Mutations in a nanobody against a STAS domain protein

The target is a STAS domain-containing protein from the PVC group.

Target sequence: MYLFEIDKPNNSMHIMLADHFTEEEALELLEKCKARIEEVNPEYKILCDLTALETFEHPAKMIYRNIMDLFNATGAKKIIRLFSDPRQTFGMNIMSTFHYTDDVEIVSTDSLLHALKHLK

Starting nanobody, numbered sequentially along the chain: QVQLQESGGGLVQAGGSLRLSCAASGNLSRLLKMGWYRQAPGKEREFVAGIYRSGYILYADSVKGRFTISRDNAKNTVYLQMNSLKPEDTAVYYCAVVLRRASPDEPAQTYWGQGTQVTVSS

Predicted complex (target, then binder):
Amino acid sequence: MYLFEIDKPNNSMHIMLADHFTEEEALELLEKCKARIEEVNPEYKILCDLTALETFEHPAKMIYRNIMDLFNATGAKKIIRLFSDPRQTFGMNIMSTFHYTDDVEIVSTDSLLHALKHLK
Amino acid sequence: QVQLQESGGGLVQAGGSLRLSCAASGNLSRLLKMGWYRQAPGKEREFVAGIYRSGYILYADSVKGRFTISRDNAKNTVYLQMNSLKPEDTAVYYCAVVLRRASPDEPAQTYWGQGTQVTVSS
């Protein structure tokens, strides 16, 4: 399951992944990101909330890379990853860490307060 | 400073084609994006197509498959090829250039052209 929101005051996209994240949901999320990317300005931020994520379908991983390609190519400045337990989300951090260029700041934290400070 | 000059608008019958051009001059070393927006009477300005410095291209859903954006880096010019035109494409089309902020505490800057009228008759 996923949620997607635009936070215009913070020039950010908010994405939550929860329970089972499927290939169909990844396709839907990609199209939502493309359709709404113009609601944020270049050098925007992404908050990715993974605290409730249990499983990530293998086919969905390839589509999620296309979402990361979109963010990288369209001038994202900062990716904030919020997780509950690094050991439970270990496989997810690999996709994000090796995909983005050096121009993109990556913050991974288990603190909601710390994540929110990086949105400001 | 960046200055933009659009050209290529006009009157065309439904199903026809037009090609818009936007020549940019000035310092483009911090370029992030060049793009096209449009505004129909009584509506808000809307995104049409954009090409990022990375080469990534985005289109509005309403124009996908009919419009093509391209860029000539040597001339600092962006083009919009508009095929299979419909009456609902009637609008003033604006070129836009977005630059990265010059310093950490400044926003990214957007420069707008004066617009070119496109009219599609039934």

Every structure and outcome here comes from computation, not from measurement in an assay.

The first variant carries Tyr52Phe, in CDR2 of the nanobody, and is predicted to bind more weakly than the starting design. Tyr52 forms a hydrogen bond with the target's Glu38 and rests against Thr74, both in helices. Phenylalanine keeps the ring but lacks the hydroxyl, and the model no longer places the nanobody with confidence. The hydroxyl is therefore likely to matter, and the starting design remains the incumbent.

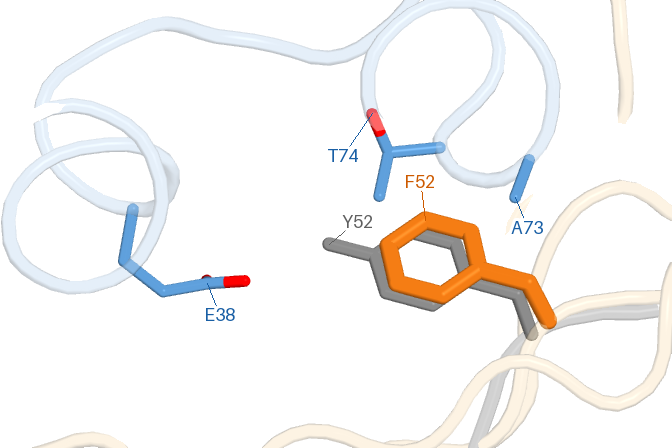
Tyr52Phe beside the target's Glu38, Ala73 and Thr74, with the old side chain in gray, the new one in orange and target residues in blue. These views use one predicted model apiece and draw its polar contacts as dashes; the text counts only contacts that most of the models share.

With Tyr52Met at the same position, the modelled interface deteriorates. Methionine is flexible and hydrophobic, so it could in principle lie against the target's Thr74, but it has neither a flat ring nor a donor for Glu38. No reliable binding geometry emerges, which suggests that nonpolar bulk alone is insufficient here. The tyrosine stays.

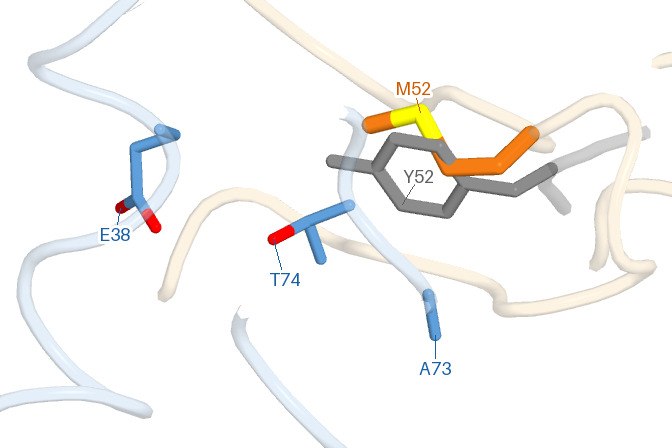
Tyr52Met with the target's Glu38, Ala73 and Thr74.

Leu32Asp, in CDR1, gives a variant that is predicted to bind more tightly. The leucine only grazes Pro42 and Glu43 in a target loop, whereas the aspartate sits against Pro42, and the nanobody's Val98 gains a contact with the target's Asn41. A small shift in seating may be involved, but the contacts do not explain why an acid should help near an acidic loop. This variant becomes the incumbent.

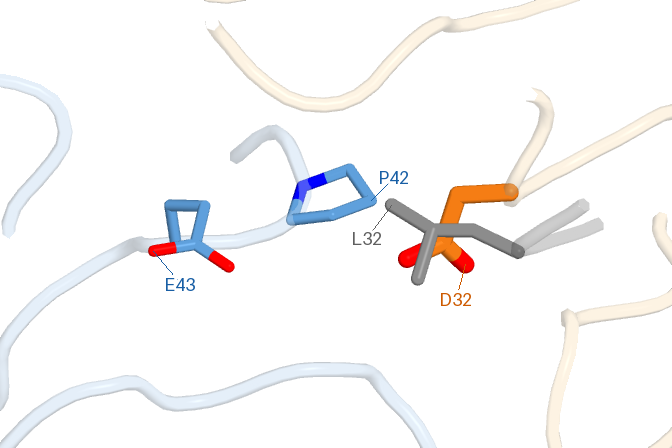
Leu32Asp next to the target's Pro42 and Glu43.

The next variant combines Leu58Thr in CDR2 with Arg101Met in CDR3, and the modelled interface improves. Leu58 lies only loosely against the target's Lys34, Ile37 and Glu38, while threonine forms a hydrogen bond with Glu38. Arg101 sits near the like charge of the target's Lys77, and methionine removes that pairing without making a lasting contact of its own.

Elsewhere in the nanobody, Lys33 gains a salt bridge and Tyr52 a hydrogen bond to Glu38, both seen in the starting design but not steady in the Leu32Asp variant. The backbone of Pro104 gains a hydrogen bond to Lys77, and Val98 lets go of Asn41. The added donor and the relieved repulsion are both plausible contributors, but their effects cannot be separated. Both mutations pass into the new incumbent.

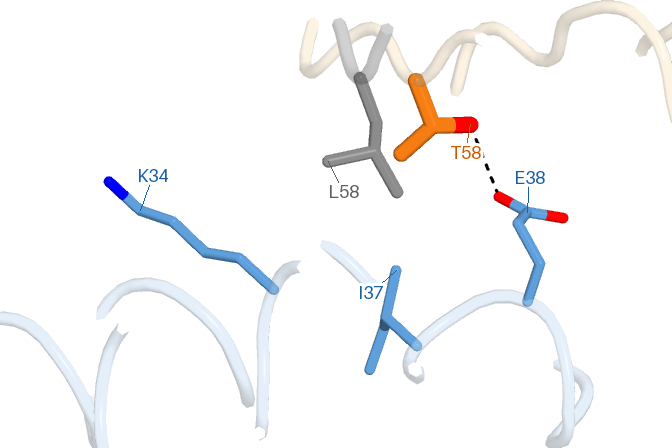
Leu58Thr with the target's Lys34, Ile37 and Glu38.

Met101Glu places an acid in CDR3, and the modelled interface deteriorates sharply. Where methionine has no stable partner, glutamate forms a salt bridge with the target's Lys77, but it also presses against the like-charged Glu43. The backbone hydrogen bond from the nanobody's Pro104 to Lys77 disappears. With opposite target charges so close together, a charge of either sign at position 101 probably meets repulsion along with attraction. Methionine is retained.

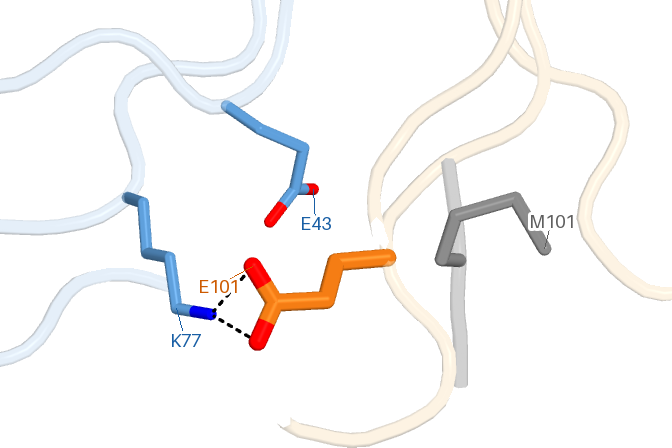
Met101Glu with the target's Glu43 and Lys77.

A variant with Tyr52Val in CDR2 is predicted to bind far more weakly. In the incumbent, Tyr52 bonds to the target's Glu38 and touches Pro42 as well as Thr74. Valine is short, branched and unable to donate a side-chain hydrogen bond, so it presumably cannot span these residues. The position of the nanobody becomes uncertain, and the mutation is dropped.

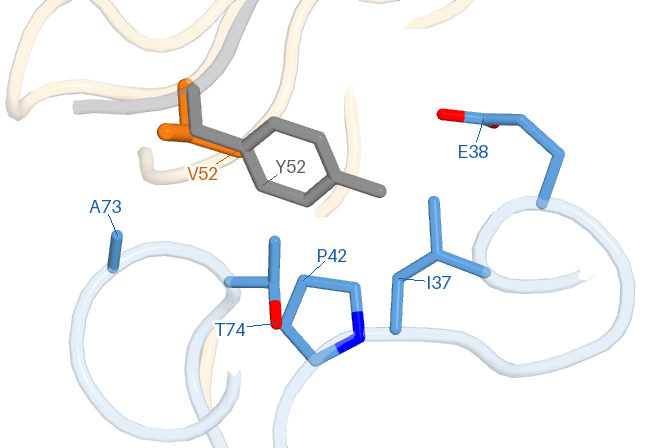
Tyr52Val laid onto the earlier design's pose, with the target's Ile37, Glu38, Pro42, Ala73 and Thr74.

When CDR3 takes Pro104Ile, the modelled interface deteriorates. The proline's backbone accepts a hydrogen bond from the target's Lys77, which isoleucine merely brushes. The nanobody's Lys33, Tyr52 and Thr58 also lose their polar bonds to Glu38. Since any residue can offer a backbone carbonyl, proline's value probably lies in its ring, which restricts the loop and may help to seat the whole nanobody. The incumbent stands.

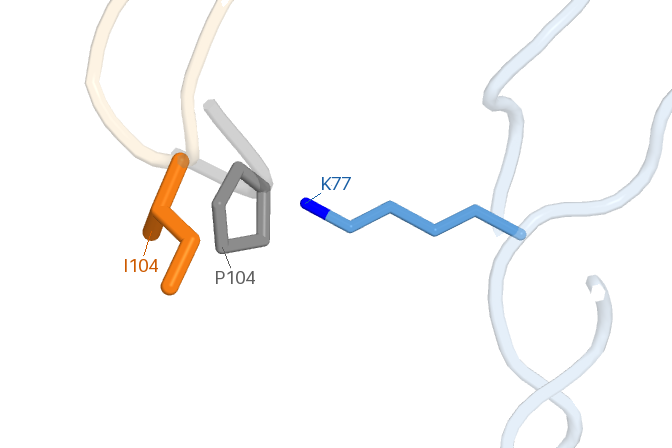
Pro104Ile near the target's Lys77.

Much weaker binding is predicted for Tyr56Asn, in CDR2. Tyr56 lies across the target's Leu70, Ala73 and Thr74, a largely nonpolar patch on a helix. Asparagine is smaller and more polar, and the model finds no dependable arrangement of the complex with it. The likely cause is the loss of a broad ring covering that patch, and Tyr56 is kept.

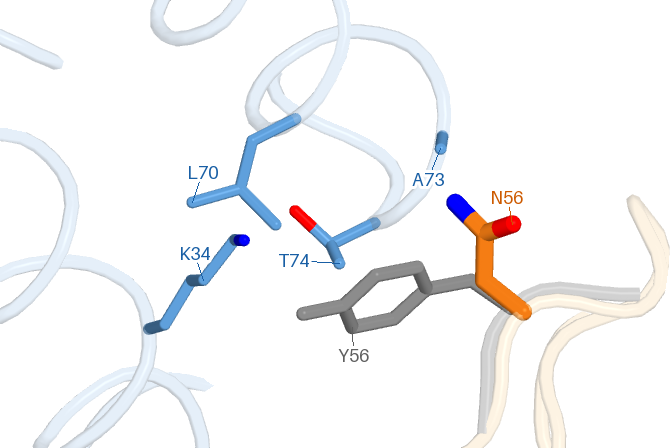
Tyr56Asn laid onto the earlier design's pose, with the target's Lys34, Leu70, Ala73 and Thr74.

Ser54Arg, also in CDR2, is predicted to weaken binding. Serine fits against the target's Ala73 and forms a hydrogen bond with its backbone. Arginine reaches instead to the target's Asn72, for a hydrogen bond, and to its Asp103, for a salt bridge. Meanwhile the nanobody's Lys33 loses contact with Pro42, and Pro104 loses its bond to Lys77. The new polar pairs apparently fail to repay the loss of a close fit, so serine remains.

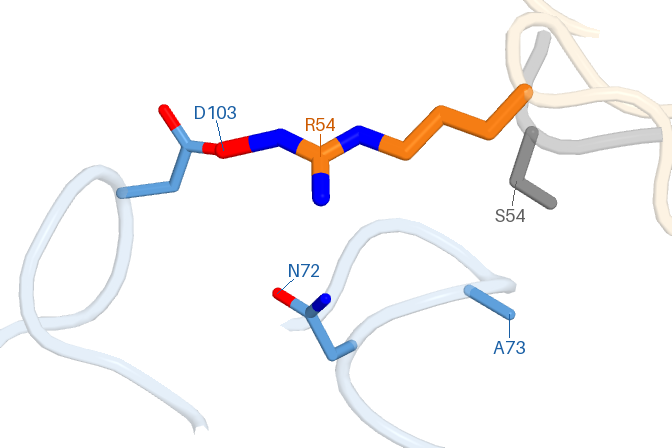
Ser54Arg with the target's Asn72, Ala73 and Asp103.

Pro104Thr and Asp105Ser alter neighbouring CDR3 positions together, and the variant is predicted to bind more weakly. In the incumbent, Pro104 makes its backbone bond to the target's Lys77 and Asp105 lightly touches the same lysine. Neither replacement keeps a steady hold on the target, although the nanobody's Val98 regains contact with Asn41. The result agrees with a shaping role for the proline, but the loss of the aspartate may also count. Neither mutation is carried forward.

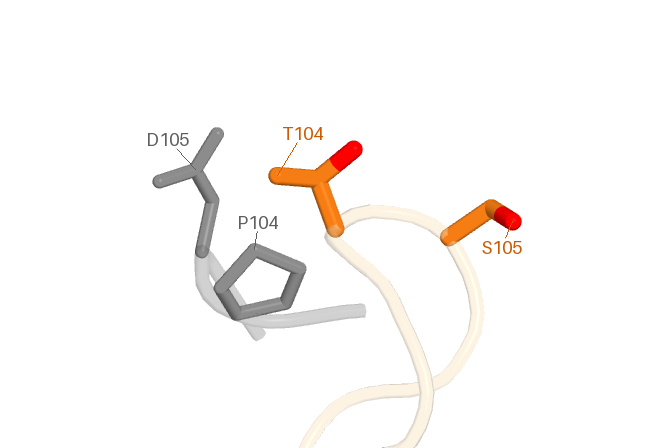
Pro104Thr and Asp105Ser, with the old binder laid onto the new pose and no target residue close enough to be drawn.

Pairing Tyr52Phe in CDR2 with Asp105Arg in CDR3 makes the modelled interface deteriorate severely. The first mutation removes the hydroxyl that bonds to the target's Glu38, and the second puts a positive charge where aspartate skims the target's Lys77. The model cannot settle on a placement. Tyr52Phe is unfavorable alone and arginine may add repulsion, but the earlier test used a different background, so arginine's share is unknown. The incumbent is unchanged.

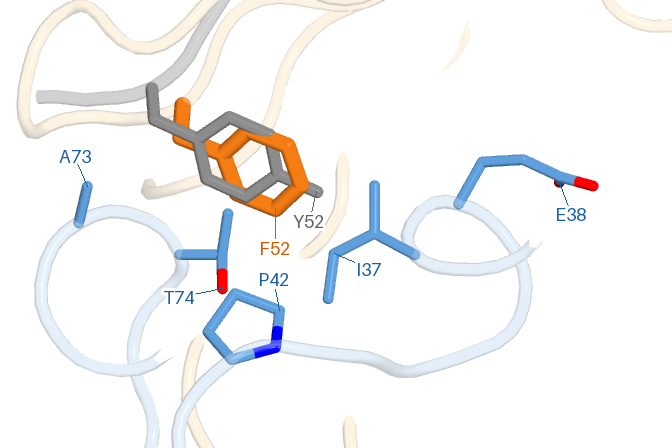
Tyr52Phe with the target's Ile37, Glu38, Pro42, Ala73 and Thr74.

The variant bearing Tyr56Leu in CDR2 and Ser103Glu in CDR3 is predicted to bind much more weakly. Leucine is hydrophobic but lacks the flat face that tyrosine presents to the target's Leu70, Ala73 and Thr74. The nanobody's Ser103 has no regular target partner, and glutamate there adds charge to an already acidic stretch of CDR3. No trustworthy complex results. Loss of the ring would fit the behavior of Tyr56Asn, though neither mutation is isolated here, and both are discarded.

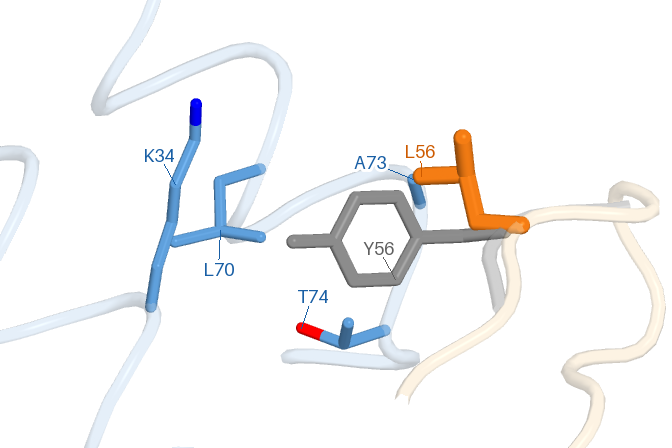
Tyr56Leu laid onto the earlier design's pose, with the target's Lys34, Leu70, Ala73 and Thr74.

Asp32Leu restores the original CDR1 residue, and the modelled interface improves greatly. Aspartate contacts only the target's Pro42, while leucine now lies against both Pro42 and Glu43. A nonpolar side chain plausibly suits the proline ring and the aliphatic part of the glutamate, and it removes an acid from near Glu43. Yet the opposite exchange was favorable before Thr58 and Met101 were present, so the preference appears to depend on the rest of the interface. The variant becomes the incumbent, with Leu32, Thr58 and Met101.

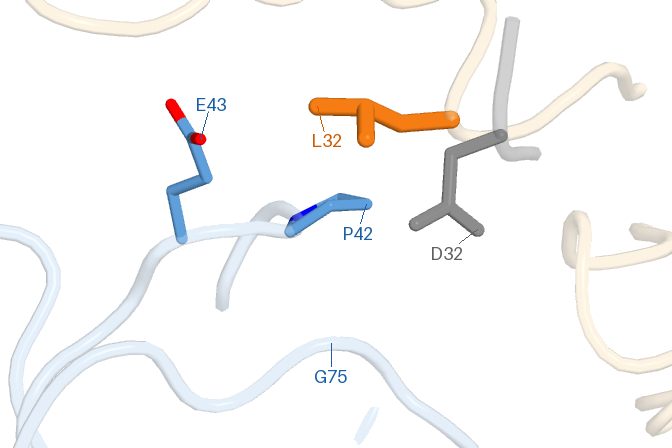
Asp32Leu with the target's Pro42, Glu43 and Gly75.

With Val98Asp in CDR3, predicted binding becomes far weaker. Both side chains touch the target's Pro42, but other contacts give way: the nanobody's Tyr52 leaves Pro42, Tyr56 leaves Ala73, and Pro104 loses its backbone bond to Lys77. A carboxylate is costly to strip of water and gains little from a proline ring, which may unsettle the surrounding fit. Valine stays.

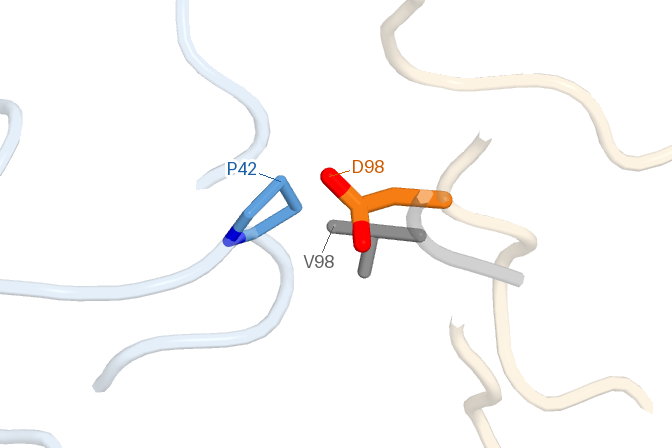
Val98Asp beside the target's Pro42.

The modelled interface deteriorates markedly with Tyr52Asp in CDR2. The tyrosine donates a hydrogen bond to the target's Glu38 and contacts Pro42 and Thr74. Aspartate is polar but short, and as a charged acceptor it would be expected to repel Glu38. The nanobody has no well-defined position, which suggests that polarity without reach or a donor is inadequate. The incumbent is kept.

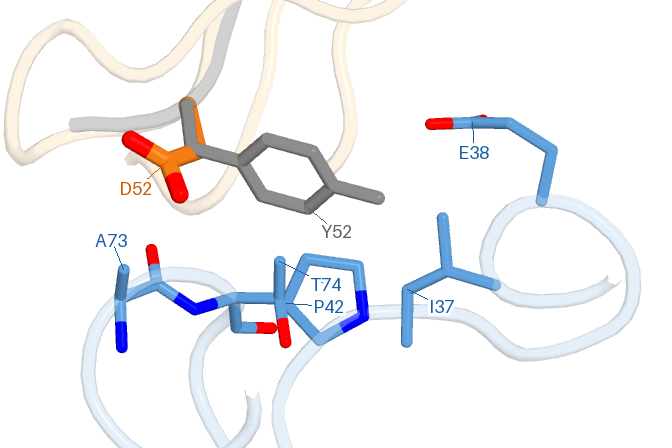
Tyr52Asp laid onto the earlier design's pose, with the target's Ile37, Glu38, Pro42, Ala73 and Thr74.

Tyr52Ile in CDR2, together with Pro104Leu in CDR3, yields a variant predicted to bind far more weakly. Isoleucine cannot reproduce the tyrosine's hydrogen bond to the target's Glu38, and leucine lacks the ring that may orient the backbone toward Lys77. The model offers no convincing placement. Other single mutations at each position are unfavorable, so either change could be responsible, and neither is adopted.

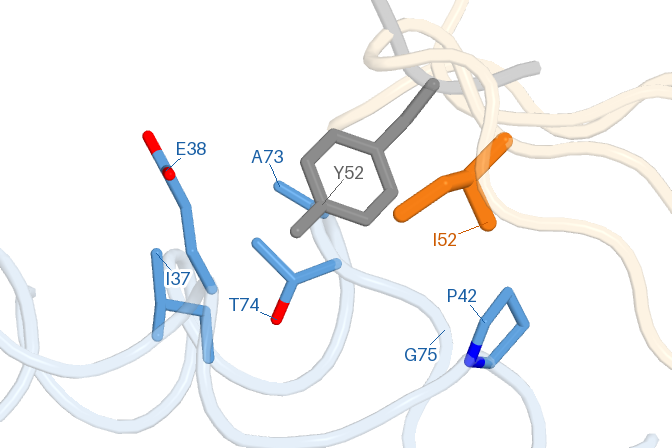
Tyr52Ile with the target's Ile37, Glu38, Pro42, Ala73, Thr74 and Gly75.

Tyr56Asn in CDR2 is now tested with Leu32 restored, and the modelled interface deteriorates steeply. The tyrosine covers the target's Leu70, Ala73 and Thr74, whereas asparagine again leaves the arrangement of the complex unresolved. The apparent need for a large side chain on this patch thus holds with either residue at position 32, and the incumbent remains.

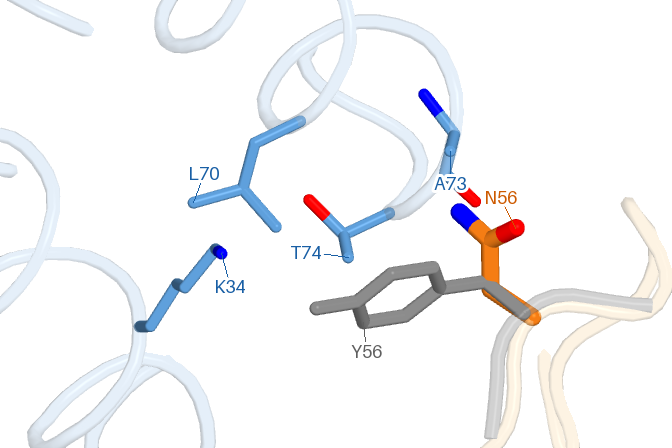
Tyr56Asn laid onto the earlier design's pose, with the target's Lys34, Leu70, Ala73 and Thr74.

The best design overall is the incumbent produced by Asp32Leu, which differs from the starting nanobody only by Leu58Thr and Arg101Met. Its interface is modelled with confidence, and it is predicted to bind far more tightly than the starting design.

Final sequence: QVQLQESGGGLVQAGGSLRLSCAASGNLSRLLKMGWYRQAPGKEREFVAGIYRSGYITYADSVKGRFTISRDNAKNTVYLQMNSLKPEDTAVYYCAVVLRMASPDEPAQTYWGQGTQVTVSS

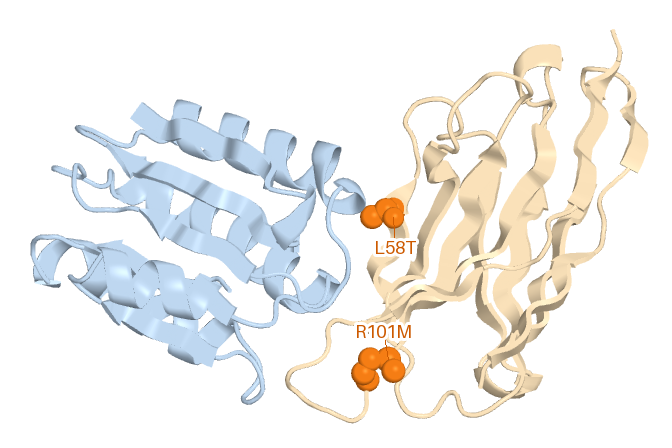
The whole final complex, with the target in pale blue, the binder in pale orange and the side chains that differ from the start as orange spheres.

Around the target's Glu38, the predictions favor hydrogen-bond donors and a positive partner, supplied by the nanobody's Tyr52, Thr58 and Lys33, with framework Phe47 alongside. Position 52 appears to need tyrosine's combination of ring and hydroxyl, since every replacement tried fares worse. On the helix bearing the target's Leu70, Ala73 and Thr74, they favor the broad ring of Tyr56 and the small Ser54, which bonds to the backbone.

At the target's Pro42 and Glu43 loop, the predictions favor nonpolar Val98 and, once Thr58 and Met101 are present, Leu32. The nanobody's Arg100 also touches Glu43, though its role is untested. Near the target's Lys77, they favor an uncharged residue at position 101 and proline at 104. The changes to avoid are removing either CDR2 tyrosine, placing acids at positions 98 or 101, and replacing Ser54 or Pro104 with the larger side chains tried. A new salt bridge is a poor trade in these models when it comes at the expense of the surrounding fit.